The binder, an antibody Fv, covers a surface made mostly of loops on the UPF0235 protein NCTC13294_02242 from Cardiobacterium. A strand adds a tryptophan to this patch, and helices add charged side chains. All structures and binding outcomes described here are computed predictions, not measurements.

Target sequence: MAAAHWQADTLILAVKITARASRDQYQGIHDDRHKIAITTAPEDGKANAYLCRWLAEQFGVSKRAVNVQSGERSPLKILAITAPQKLPADWQLPAQP

Starting design: VH: QVQLQESGPGLVKPSETLSLTCTVSGFSVNNYALHWVRQAPGKGLEWLGVILVTGRTYYNTPFTSRLTISVDTSKNQFSLKLSSVTAADTAVYYCARFGANDPYHWGQGTLVTVSS VL: EIVLTQSPDFQSVTPKEKVTITCRASQSVDLNLHWYQQKPDQSPKLLIKHASTLESGIPSRFSGSGSGTDFTLTINSLEAEDAATYYCQQSEGPIFTFGQGTKLEIK

Residues are numbered sequentially along each chain. Each variant is made from the template, the best design so far, and compared with it.

Problem. Light-chain F96->K: keep or toss, going by predicted binding?

Solution. Keep; predicted binding improves, and this variant becomes the template. Both phenylalanine and lysine at this CDR-L3 position only graze target Q85. Elsewhere, heavy-chain H35 loses its hydrogen bond to target Q85, and light-chain N32 loses contact with target S62. These contacts do not explain the gain.

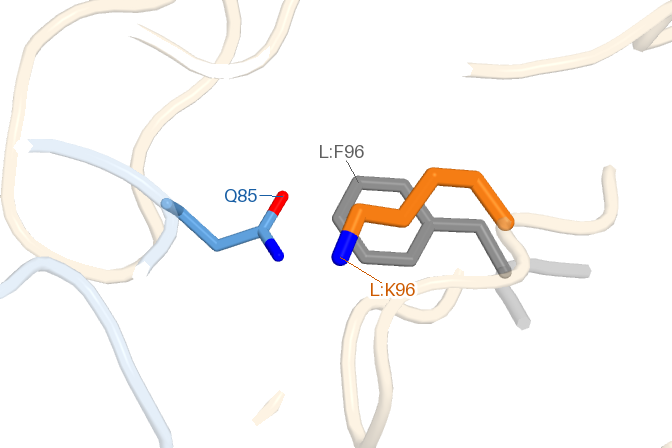
Light-chain F96->K beside target Q85, with the old side chain gray, the new one orange and the target's residues blue. These views use one predicted model apiece and draw its polar contacts as dashes; the text follows the consensus of the predictions, so the two can differ.

Problem. Would heavy-chain N31->V be expected to make binding worse or better?

Solution. Neither, so the template keeps asparagine. This CDR-H1 residue forms a backbone-to-backbone hydrogen bond with target L87, which survives the change of side chain. Valine adds nonpolar contact with that leucine, and light-chain E92 gains a hydrogen bond to target S62, without evident benefit.

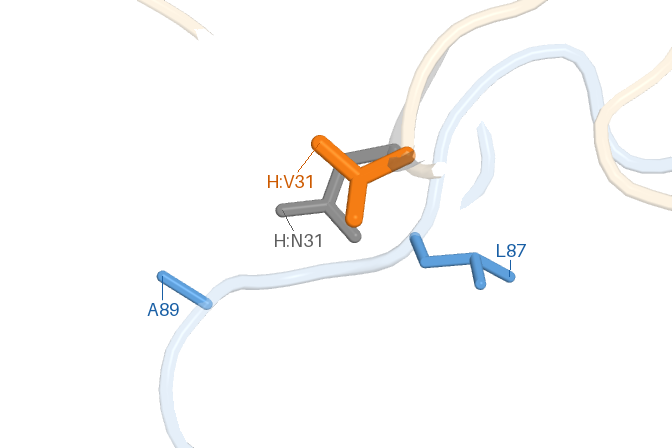
Heavy-chain N31->V with target L87 and A89.

Problem. What consequence does heavy-chain F98->T have for modelled binding?

Solution. Modelled binding becomes much weaker, and phenylalanine stays. Its place is in CDR-H3, where it only brushes target Q85, yet the threonine variant cannot be placed reliably on the target. Direct contact does not account for this; the large ring may support the shape of the loop.

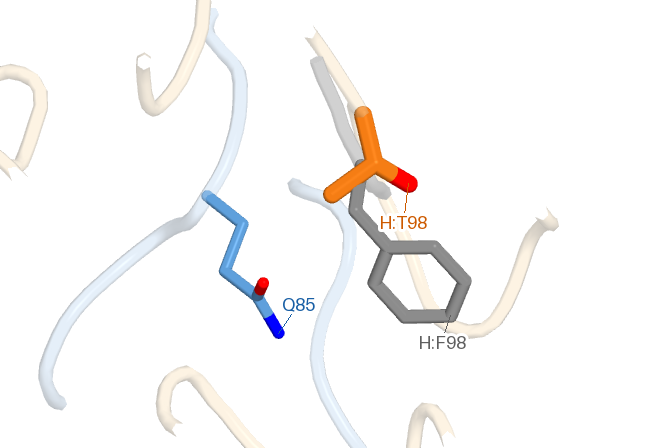
Heavy-chain F98->T near target Q85.

Problem. Where is the heavy-chain T54->E variant predicted to land relative to the template?

Solution. Below it, so the change is dropped. In CDR-H2, threonine rests against target W6 and D9, and its backbone hydrogen-bonds to target Q96. Glutamate retains all this, and some contacts are added, but heavy-chain R56 loses its salt bridge to target D9. A new carboxylate beside that aspartate plausibly repels it and disturbs the pairing.

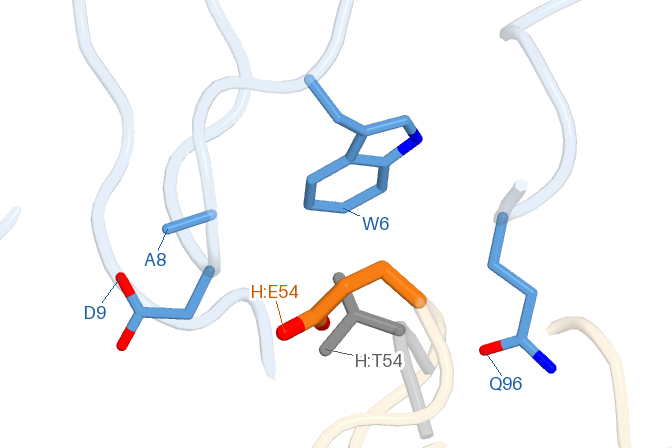
Heavy-chain T54->E among target W6, A8, D9 and Q96.

Problem. Relative to the template, is the heavy-chain R56->K variant predicted to be a tighter or a looser binder?

Solution. Neither; predicted affinity is about the same, and arginine remains. Lysine at this CDR-H2 position preserves both the packing and the salt bridge with target D9. The positive charge seems to matter more than the group that carries it.

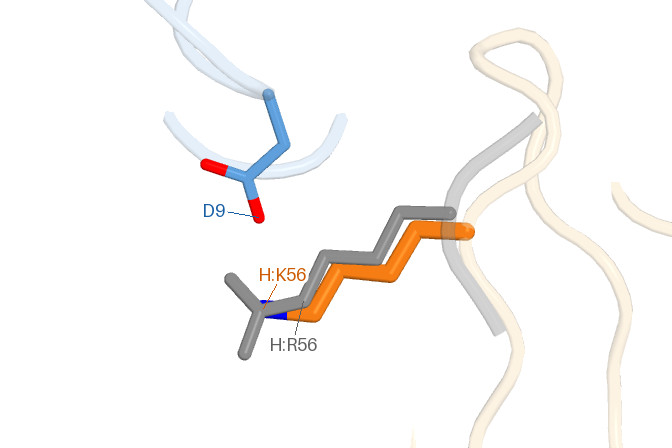
Heavy-chain R56->K beside target D9.

Problem. Heavy-chain L52->V: keep or toss, going by computed binding?

Solution. Toss; computed binding worsens sharply. The CDR-H2 leucine lies against target A83, whereas the valine variant yields no dependable arrangement of the complex. Valine is also hydrophobic, but it is shorter and branches closer to the backbone, so reach or shape probably matters here.

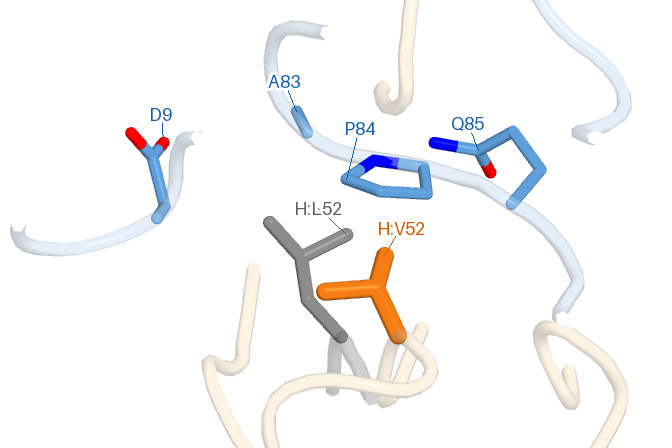
Heavy-chain L52->V with target D9, A83, P84 and Q85.

Problem. Would heavy-chain A33->S be expected to make binding worse or better?

Solution. Neither, and alanine stays. This CDR-H1 residue sits against target Q85, their backbones joined by a hydrogen bond. Serine adds hydrogen bonds to that glutamine's backbone and side chain, while heavy-chain V53 picks up target P84. The new bonds may only repay the cost of taking a hydroxyl out of water.

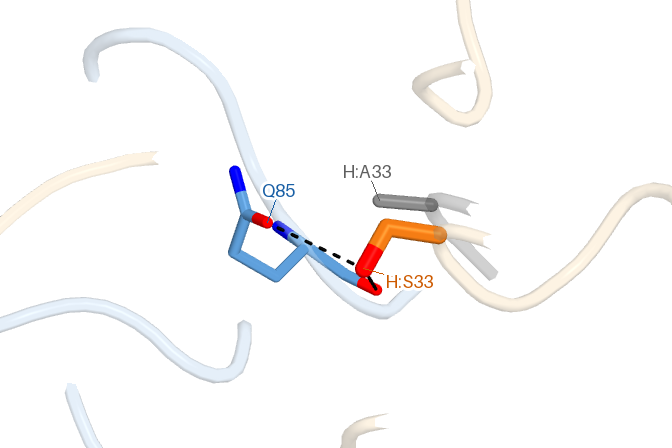
Heavy-chain A33->S next to target Q85.

Problem. What does heavy-chain V53->L do to predicted binding?

Solution. Predicted binding becomes far weaker, so the template keeps valine. From CDR-H2, valine nestles against the hydrophobic target residues W6 and L87. With leucine, no trustworthy binding geometry emerges. Since both side chains are nonpolar, a likely cause is shape: leucine lacks valine's branch at the beta carbon.

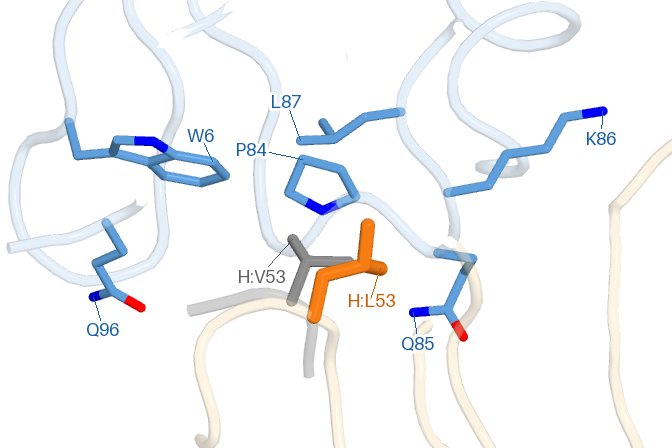
Heavy-chain V53->L among target W6, P84, Q85, K86, L87 and Q96.

Problem. Where does the heavy-chain G99->A variant land relative to the template in predicted binding?

Solution. Above it, and it becomes the template. The CDR-H3 glycine makes only marginal contact with target G60. Alanine presses against target Q85 and K86, and heavy-chain L52 gains contact with target D9. The added methyl group probably fills a small gap and may also steady the loop.

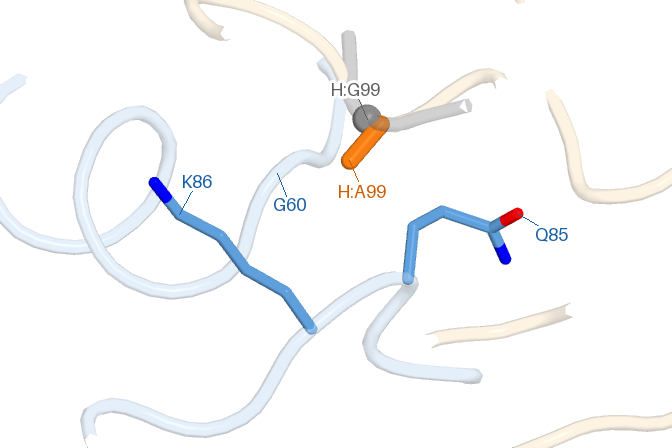
Heavy-chain G99->A with target G60, Q85 and K86.

Problem. Is the heavy-chain A100->N variant modelled as a tighter or a looser binder than the template?

Solution. It is modelled as tighter, and the change is carried forward. Either residue at this CDR-H3 position lies against target G60 and V61 and shares a backbone hydrogen bond with the glycine. Heavy-chain A99 meanwhile loses its packing against target Q85. The contacts leave the improvement unexplained.

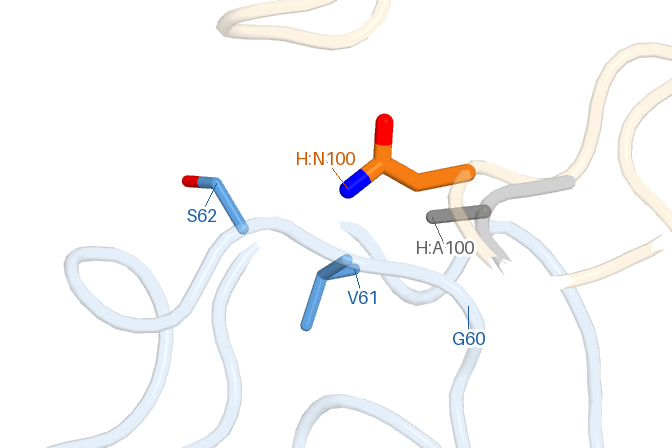
Heavy-chain A100->N beside target G60, V61 and S62.

Problem. Heavy-chain N31->L/Y58->K: keep or toss, going by predicted binding?

Solution. Keep; predicted binding improves, and both changes enter the template. In CDR-H1, leucine retains the backbone hydrogen bond with target L87 and adds nonpolar contact with target A89. In CDR-H2, lysine gives up tyrosine's hydrogen bond to target D9 and scarcely reaches that residue, though its charge may suit the acid nearby. Heavy-chain H35 regains its hydrogen bond to target Q85, and heavy-chain R56 meets target A8. Neither change is tested alone, so neither can take the credit.

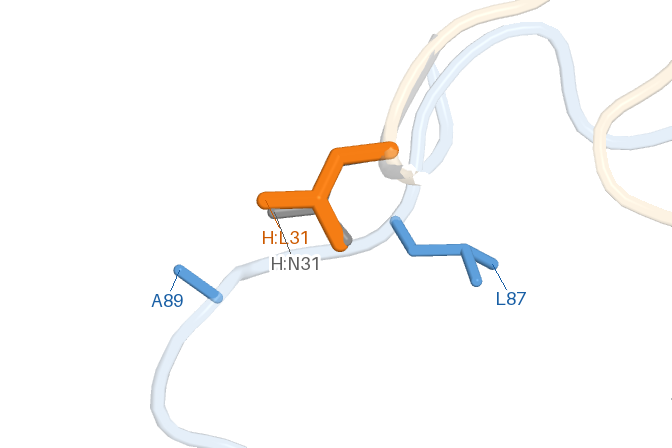
Heavy-chain N31->L with target L87 and A89.

Problem. Would heavy-chain Y32->W be expected to make binding worse or better?

Solution. Neither, so tyrosine remains. Both aromatic rings lean on target K86 from CDR-H1. With tryptophan, heavy-chain T54 gains contact with target Q96, but heavy-chain L52 and A99 lose theirs with target A83 and K86, respectively. The larger ring appears to trade some contacts for others.

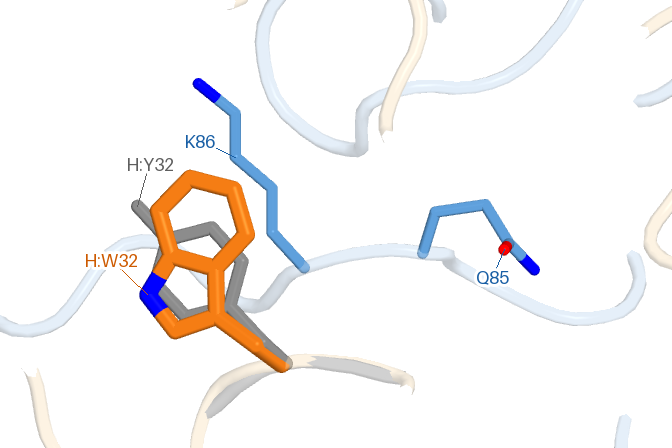
Heavy-chain Y32->W near target Q85 and K86.

Problem. What consequence does heavy-chain T54->L/light-chain D30->K have for computed binding?

Solution. Computed binding becomes much weaker, and both changes are dropped. In the current template, heavy-chain T54 touches target W6 and hydrogen-bonds to target D9. Leucine keeps the tryptophan contact and reaches target P97 but cannot make that bond. In CDR-L1, an aspartate that skims target K63 becomes a lysine close to the similarly charged target R64, and light-chain E92 loses a hydrogen bond to target S62. Lost bonds and repulsion could both contribute, and the effects of the two changes cannot be separated.

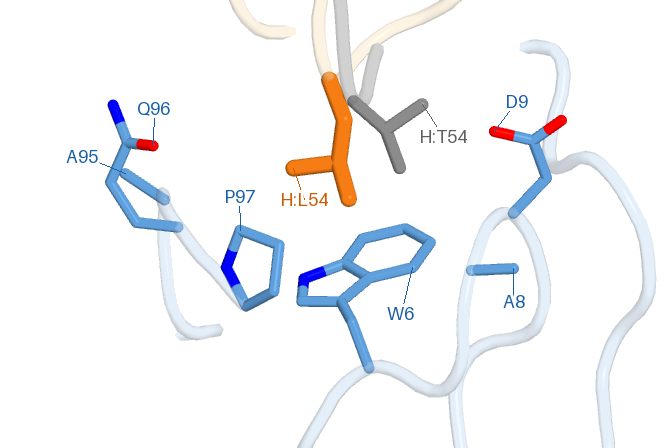
Heavy-chain T54->L among target W6, A8, D9, A95, Q96 and P97.

Problem. Where is the light-chain S28->D/P94->V variant predicted to land relative to the template?

Solution. On par, so neither change is retained. In CDR-L1, serine hardly meets target R64, while aspartate makes a salt bridge and a backbone hydrogen bond to it. In CDR-L3, proline fits against target A83, whereas valine only grazes target A83 and Q85. A gain and a loss may cancel, or both may be unimportant.

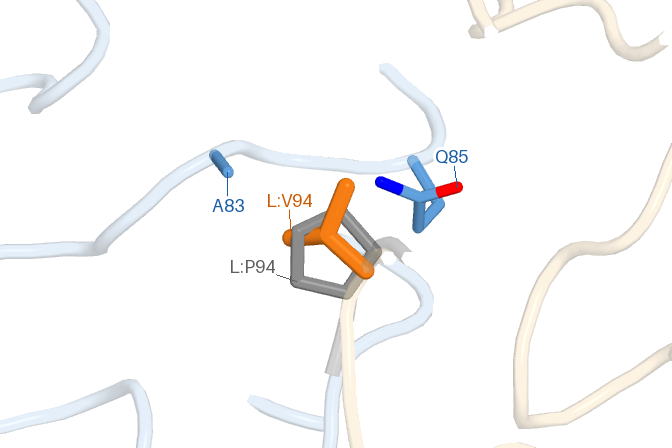
Light-chain P94->V beside target A83 and Q85.

Problem. Relative to the template, is the heavy-chain V53->I variant predicted to bind more tightly or more loosely?

Solution. Neither; predicted affinity roughly matches, and valine stays. Isoleucine keeps the CDR-H2 contacts with target W6 and L87 and extends to target P84, K86 and A95 without benefit. It shares leucine's size and valine's beta branch, which supports the inference that branching matters here.

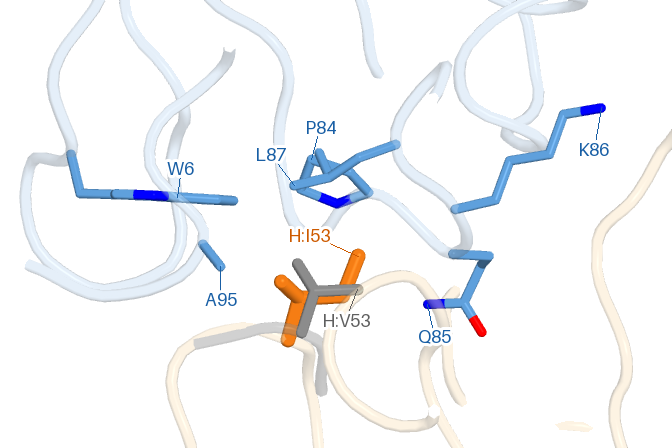
Heavy-chain V53->I among target W6, P84, Q85, K86, L87 and A95.

The best design overall combines heavy-chain N31->L/Y58->K/G99->A/A100->N with light-chain F96->K. It is predicted to bind far better than the starting design, and its interface is modelled with confidence.

Final design: VH: QVQLQESGPGLVKPSETLSLTCTVSGFSVNLYALHWVRQAPGKGLEWLGVILVTGRTKYNTPFTSRLTISVDTSKNQFSLKLSSVTAADTAVYYCARFANNDPYHWGQGTLVTVSS VL: EIVLTQSPDFQSVTPKEKVTITCRASQSVDLNLHWYQQKPDQSPKLLIKHASTLESGIPSRFSGSGSGTDFTLTINSLEAEDAATYYCQQSEGPIKTFGQGTKLEIK

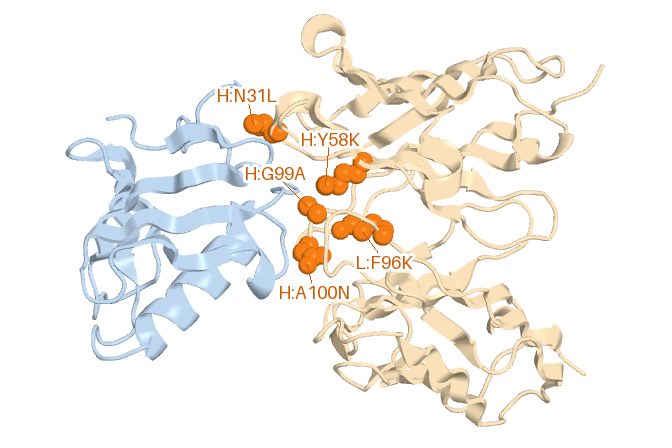
The whole final complex, with the target pale blue, the binder pale orange and side chains that differ from the start as orange spheres.

The predictions favor a binder that pairs the backbone of heavy-chain positions 31 and 33 with target L87 and Q85. Alanine or serine suits position 33, and heavy-chain H35 adds a hydrogen bond to that glutamine. Around target K86, the favored heavy chain offers an aromatic ring at 32, alanine rather than glycine at 99 and a salt-bridging aspartate at 102. Asparagine is preferred to alanine at heavy-chain 100, and lysine to phenylalanine at light-chain 96, for reasons the contacts do not reveal.

Near target W6, D9 and A83, the predictions favor heavy-chain leucine at 52, a beta-branched hydrophobic residue at 53, threonine at 54 and a positive charge at 56. Light-chain E92 supplies the negative partner for target R64. They argue against shrinking heavy-chain L52 or F98, putting leucine at heavy-chain 53, bringing an acid beside target D9 and, less certainly, placing a positive charge beside target R64. Extra contacts alone do not ensure better predicted binding.